# A helical minibinder against a yeast phosphotyrosine phosphatase domain

This site poses a mixed chemical problem. Its loops display aromatic rings, while the neighboring helices carry arginine and lysine, so a binder has to cover nonpolar surface while accommodating charges that prefer water. The target is a Saccharomyces protein containing a phosphotyrosine protein phosphatase I domain, and the binder is a 90-residue miniprotein that meets it with two helices.

Target sequence: MTVGGPKISVAFICLGNFCRSPMAEAIFKHEVKEANLEDCFDKIDSFGTSNYHAGEAPDHRTVSICKQHGVKINHKGKQIKTKCFDEFDYIIGMDESNIRNLKKIQPKDSKAKICLFGDWNTNDGTVQTIIEDPWYGDVQDFEYNFKQITYFSKQFLEKEL

Starting binder: NRALRRRLREIERQIAALNKKKAPYDQQMIELFRMGREAEAAGDPGSAENLRLQKEIKRAARAVRRKIDKIEIALAKLVAEYKAIEDLLQ

Co-folded model of the target and the binder:
């Protein structure tokens, strides 16, 4: 049943594991389930490059937008550890700062693929490639993040499977 | 080979110094996030005074974040150089 091998494990990464990456985890799980692709995946999880929000539930605006769209979300923030590079096939950042910090800590012999979620963007102008940190903004910034993540999730499922 | 190992030790010292410089900014971010949560939970969160406070907190957090970003860019460059030198010494 597998396309090209064993089940895939995916980790979503942002700065705090508070606004963006818990949203990405929740939306991706939702899209996988809606597409009946659960058997293709082993782990789908999220982490932060910092410990700023360790132990916290996601930002209430992230929870609200997910609820508004019927997307289940249940998560406690946590910081990525070096062992995660052995546990996940894809380690997906939201912005360039995430990528720099991930590459900084990636073990020399790790085969995990570090990439932007926006690497699955198209050139059709539907959404911007970088998933900007919405913490400093308002509900419209979270709505836009939701749109981007949904789009990239669908592109990932179409292209990697 | 001797010069390369000397450079590795220098990079290690530079990384330690930057992490030391970064630590108080990390603590400031934690405190600013806490203050933001408290302002949002306040009994009159929609008042003009409270909204102004929230904006000030977010502006301060962005300023601290910029300082951390600069340090993190410098750290990333040093780590990349460290790894490249390790490869040469294999």
């Amino acid at each position: 049943m597998t396309v090209g091998g064993p089940k895939i494990s995916v980790a979503f990464i942002c700065l705090g594991n508070f606004c963006r990456s818990p949203m990405a985890e929740a939306i991706f799980k939702h899209e996988v389930k809606e597409a009946n692709l659960e058997d293709c995946f082993d782990k789908i999880d999220s982490f932060g490059t910092s410990n700023y929000h360790a132990g916290e539930a996601p930002d209430h605006r992230t929870v609200s937008i997910c609820k508004q769209h019927g997307v289940k979300i249940n998560h406690k923030g946590k910081q990525i550890k070096t062992k995660c590079f052995d546990e996940f096939d894809y380690i997906i950042g939201m912005d360039e700062s995430n990528i720099r910090n991930l590459k900084k800590i990636q073990p020399k012999d790790s085969k995990a693929k570090i990439c932007l979620f926006g690497d699955w963007n198209t050139n059709d102008g539907t959404v911007q490639t970088i998933i900007e940190d919405p913490w400093y903004g308002d509900v419209q910034d979270f709505e836009y993040n939701f749109k981007q993540i949904t789009y990239f999730s669908k592109q990932f499922l179409e292209k990697e499977l | 080979n001797r010069a390369l190992r000397r450079r590795l030790r220098e990079i290690e010292r530079q990384i330690a110094a930057l992490n030391k410089k970064k630590a108080p900014y990390d603590q400031q971010m934690i405190e600013l996030f806490r203050m933001g949560r408290e302002a949002e939970a306040a009994g009159d969160p929609g008042s003009a005074e409270n909204l102004r406070l929230q904006k000030e907190i977010k502006r301060a957090a962005r300023a601290v974040r910029r300082k951390i970003d600069k340090i993190e860019i410098a750290l990333a460059k040093l780590v990349a150089e460290y790894k490249a030198i390790e490869d040469l010494l294999q």

All structures and outcomes here are computed, with each change judged from a predicted interface and nothing measured. Every replacement is made in the binder, on the best sequence so far, called the working design.

## The polar edge and the aromatic loops

The first design makes the replacement E72H in helix 2, where the glutamate hydrogen-bonds to target N101. The calculation strongly disfavors it. No reliable binding arrangement emerges, so the histidine's contacts cannot be read. A shorter, mostly neutral ring may be a poor substitute for a carboxylate beside this basic part of the target.

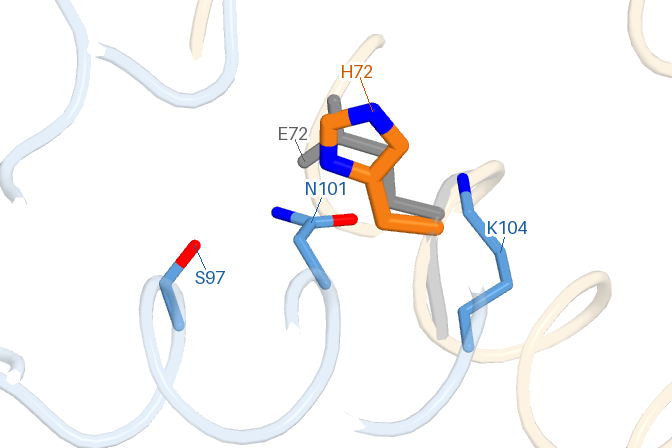
E72H is overlaid on the earlier pose, with the old side chain in gray, the new one in orange, and target S97, N101 and K104 in blue. Throughout, dashed lines are the polar contacts of just the one model drawn; only those that persist from model to model count as bonds in the text.

On helix 1, F33L changes a phenylalanine that rests against target Y52, H53 and W135. This design is predicted to bind much more weakly, and its position on the target becomes uncertain. Leucine is still hydrophobic, which suggests that the aromatic cluster also needs the size or flat face of a ring.

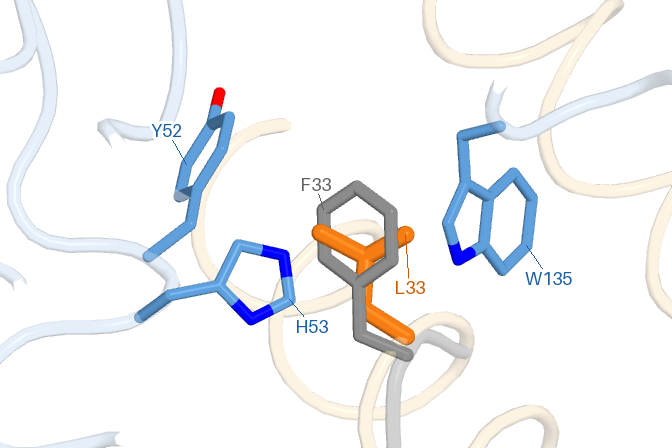
F33L is superimposed on the earlier pose beside target Y52, H53 and W135.

One turn away, M29F puts a ring in place of a methionine that lies against target Y52. It underperforms in silico. F29 touches target L15 as well as Y52, but binder D26 loses both its hydrogen bond and its packing with Y52. The rigid ring probably disturbs a fit that flexible methionine allows.

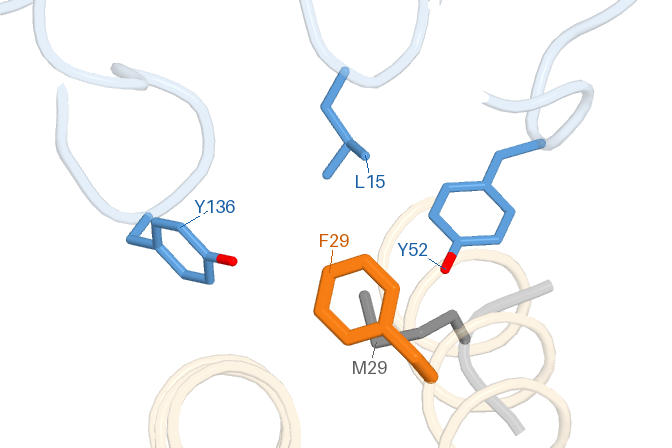
M29F is shown with target L15, Y52 and Y136.

The next design combines F33L, at the aromatic cluster, with D87S, which removes an aspartate salt-bridged to target K108. The pair is predicted to be very damaging and yields no dependable placement. Because F33L does the same alone, the effect of the serine cannot be judged.

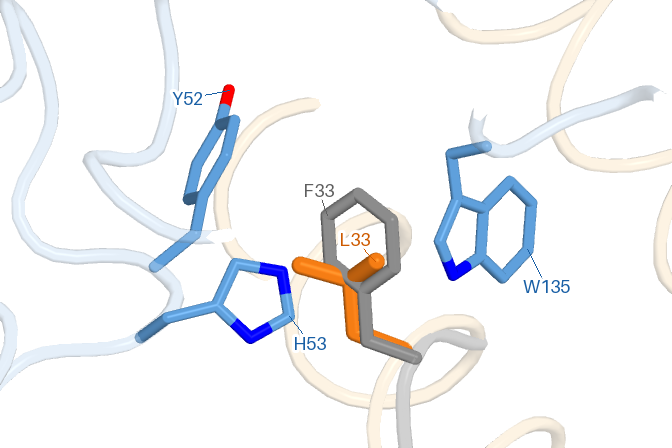
The F33L replacement of this pair is laid onto the earlier pose, near target Y52, H53 and W135.

## The two ends of the interface

Q90D alters the binder's last residue, a glutamine that only grazes target K108. The replacement is predicted to be tolerated, with no clear gain, and the starting sequence remains the working design. D90 does form a salt bridge with K108, but an ion pair at a presumably mobile chain end may barely repay the cost of shedding water.

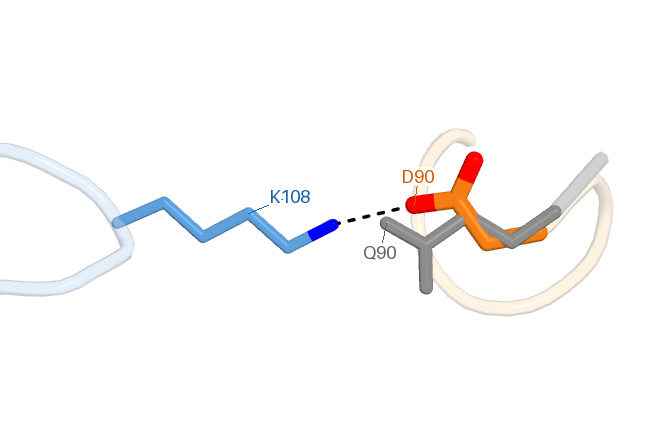
Q90D is shown next to target K108.

In helix 1, E40L replaces a glutamate that makes only glancing contact with target H60 and R61. This design is predicted to bind more tightly and becomes the working design. L40 settles against H60. The likely gain is that a nonpolar side chain covers the histidine ring, whereas the glutamate makes little use of its charge despite the arginine nearby.

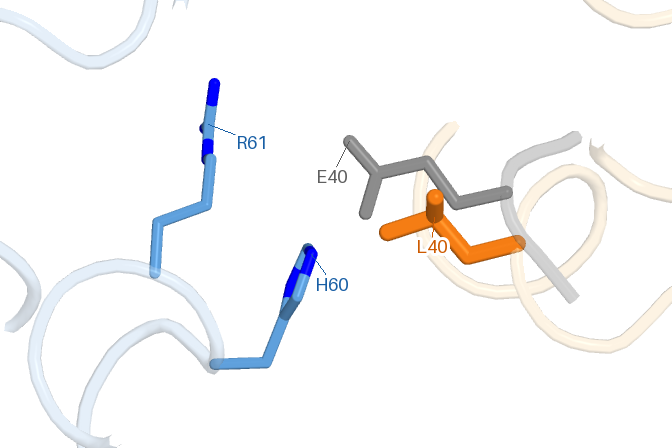
E40L is shown with target H60 and R61.

## Charged contacts around the aromatic cluster

With L40 in place, D69S and E72L remove two acids from helix 2. D69 just brushes target S97, and E72 holds the hydrogen bond to target N101. The design underperforms badly in silico, leaving no trustworthy complex to inspect. Loss of negative charge near target R100 and K104 is a plausible cause, though the two replacements cannot be separated.

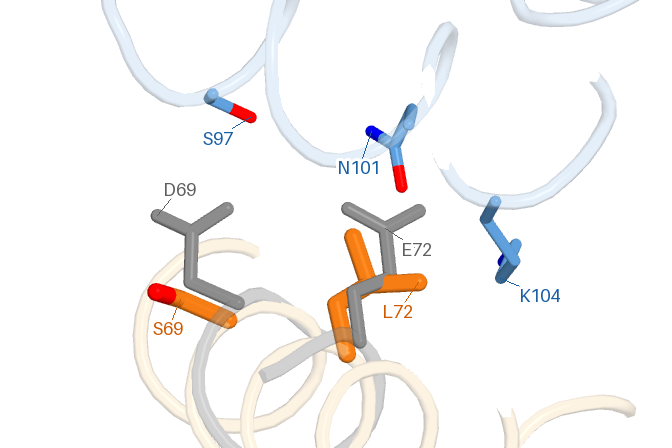
E72L and D69S are overlaid on the earlier pose with target S97, N101 and K104.

R37V comes together with E72Q. The arginine lies along target E56 and forms a salt bridge with it, while the glutamate is the partner of target N101. This combination is heavily disfavored by the calculation, and the binder finds no well-defined position. Valine cannot make an ion pair, and glutamine can hydrogen-bond but has no charge. Either loss, or both, could be responsible.

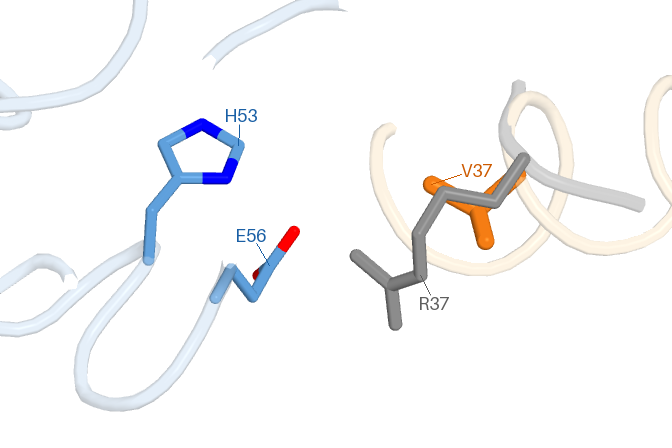
R37V is superimposed on the earlier pose near target H53 and E56.

F33V puts a small, branched side chain where phenylalanine meets target Y52, H53 and W135. Predicted binding is far weaker, with no credible docked structure. Valine probably falls short of the target's rings, and its low helix propensity may add to the cost.

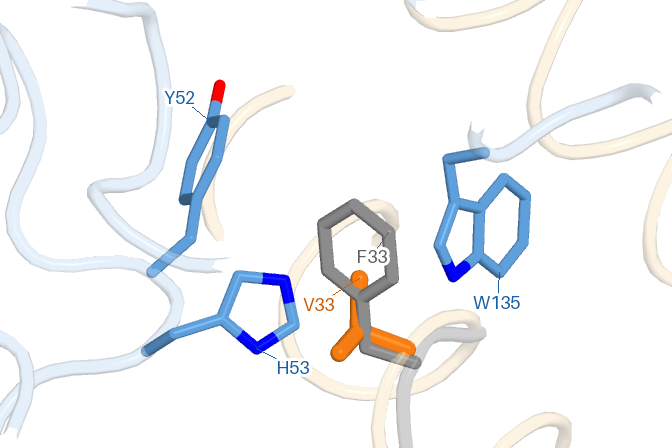
F33V is laid onto the earlier pose, facing target Y52, H53 and W135.

Another design pairs K58D with I73V. Binder K58 lies across target W135 and Y136 and hydrogen-bonds to the G137 backbone, although it sits near the like charge of target R61. Binder I73 leans on target R100. The result is predicted to be severely damaging. The binder adopts a different pose, in which neither new residue keeps a consistent contact. Any relief of charge repulsion is apparently outweighed, perhaps because both side chains are shortened, but the blame cannot be assigned to either alone.

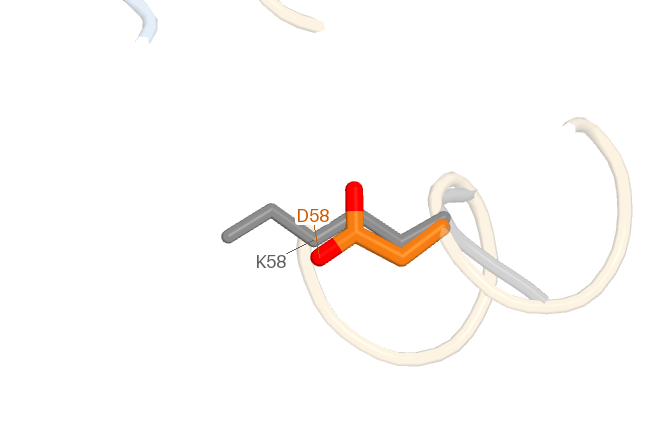
K58D is shown with the old binder laid onto the new pose, where no target residue is near enough to be drawn.

F33N and A76E change, respectively, the ring in the aromatic cluster and an alanine that touches target R100 in the working design. The calculation disfavors this design by a wide margin and cannot place it with any certainty. Loss of the ring would be explanation enough, given the leucine and valine results, so little is learned about glutamate at position 76.

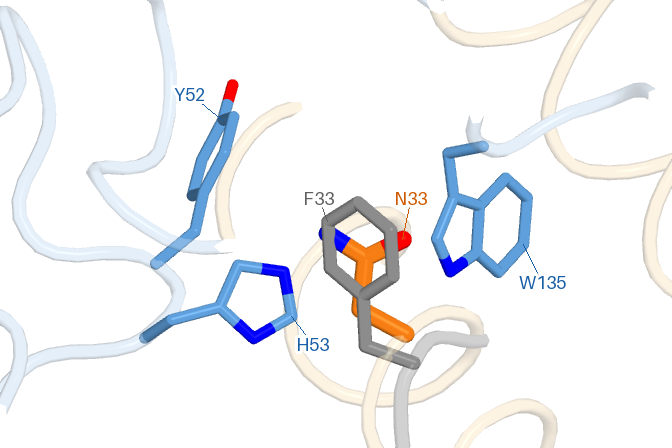
F33N is overlaid on the earlier pose among target Y52, H53 and W135.

## The middle of helix 2

R65Y and I68V are made together. The arginine rests on target L15, and the isoleucine is at the fringe of target Y52. This design outperforms the working design in silico and takes its place, carrying both replacements forward alongside L40.

Y65 keeps the contact with L15, and V68 remains marginal to Y52. Farther along, binder D69 gains a salt bridge to target R100, while binder E72 trades its hydrogen bond with target N101 for a salt bridge to K104. A tyrosine ring plausibly suits a leucine neighbor better than arginine does, and removing a positive charge may free the nearby acids to pair with the target. Neither replacement is tested alone, so the credit belongs to the pair.

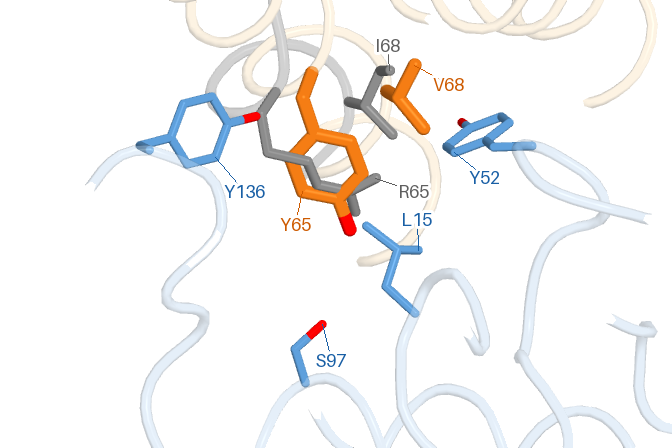
R65Y and I68V are shown with target L15, Y52, S97 and Y136.

L75Y enlarges a leucine that scarcely reaches target K104. The design is predicted to bind more weakly, and leucine stays. Y75 does lie against K104, so the contacts do not explain the decline.

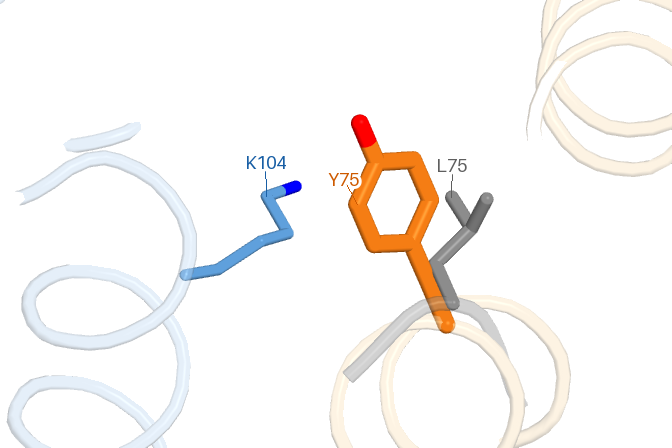
L75Y is shown beside target K104.

## The face of helix 1 and the contact with target R100

R37K exchanges one base for another where the arginine both packs and pairs with target E56. The prediction is essentially unchanged, and the working design keeps arginine. K37 retains the salt bridge without the packing, which suggests that charge is the main contribution here.

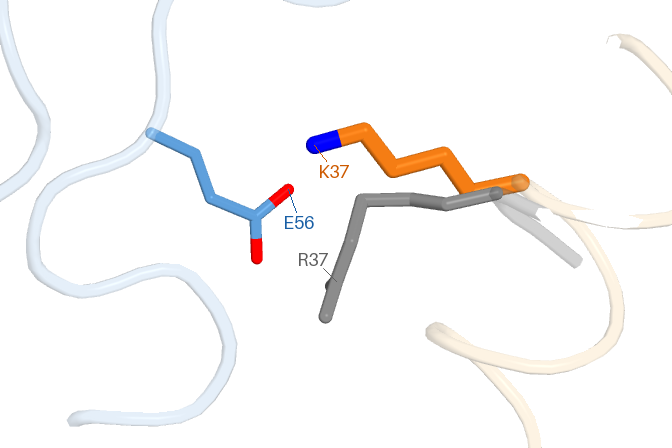
R37K is shown with target E56.

L40Y and A76W introduce large rings at a leucine touching target H60 and an alanine touching target R100. Together they are predicted to be tolerated but bring no advantage, and neither is kept. Y40 still meets H60, and W76 still meets R100. The extra bulk may point mostly into solvent, or the two effects may cancel.

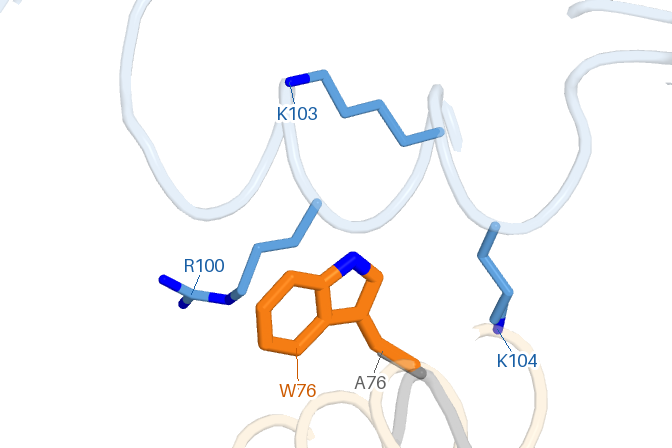
A76W is shown with target R100, K103 and K104.

F33Y adds a hydroxyl to the ring that contacts target Y52, H53 and W135. In silico it performs on a par with the working design, which retains phenylalanine. Y33 touches the same residues. Set against leucine and valine, this supports the inference that the aromatic ring is what matters at this position.

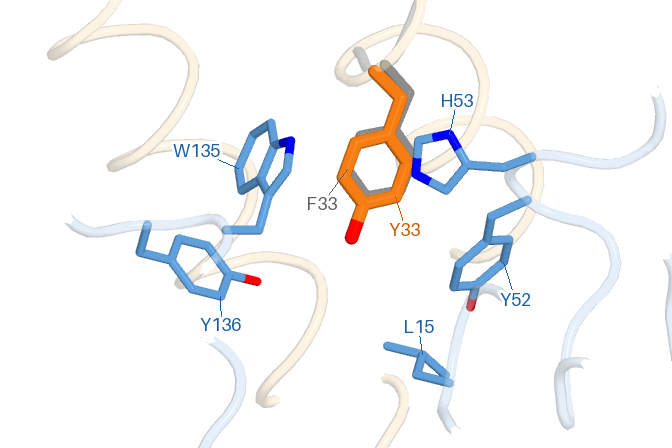
F33Y is shown with target L15, Y52, H53, W135 and Y136.

## The whole interface

The best design overall carries E40L, R65Y and I68V. It is predicted to bind more tightly than the starting binder, and its interface is modelled with confidence.

Final binder: NRALRRRLREIERQIAALNKKKAPYDQQMIELFRMGREALAAGDPGSAENLRLQKEIKRAARAVYRKVDKIEIALAKLVAEYKAIEDLLQ

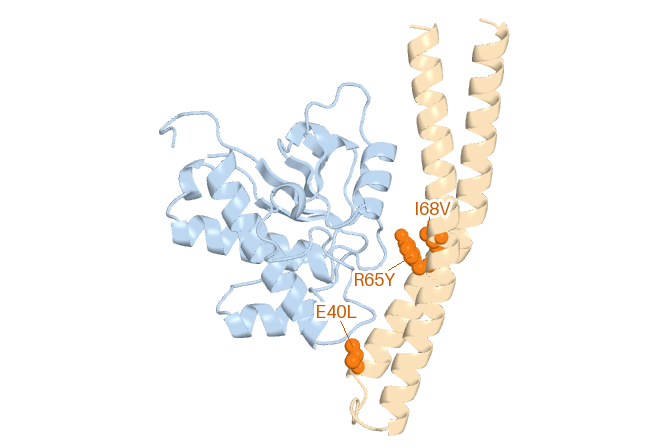
The whole final complex is shown with the target in pale blue, the binder in pale orange, and the side chains that differ from the start as orange spheres.

The clearest preference in the predictions is for an aromatic ring, phenylalanine or tyrosine, at binder position 33, against target Y52, H53 and W135. Around it, binder D26, M29 and I30 cover target Y52, with methionine favored over phenylalanine at 29. Binder K58, A61 and R62 cover target W135 and Y136. The calculation also favors leucine over glutamate at 40, against target H60, and tyrosine at 65, against target L15, when accompanied by valine at 68.

Beyond this nonpolar center, the favored design matches the target's charges. A base at binder position 37, arginine or lysine, meets target E56, and acids at 69, 72 and 87 meet target R100, K104 and K108. Binder I73, A76 and V79 lie along target R100 and K104, while binder K83 hydrogen-bonds to the target backbone at K103 and Q106. Many of these roles rest on modelled contacts without a separate test.

The predictions argue against giving up the ring at 33 or the acid at 72 and, less directly, against shortening K58 and I73 together. They also give no reason to add a contact for its own sake: a new salt bridge at 90 changes little, and new packing at 29 or 75 comes with weaker predicted binding.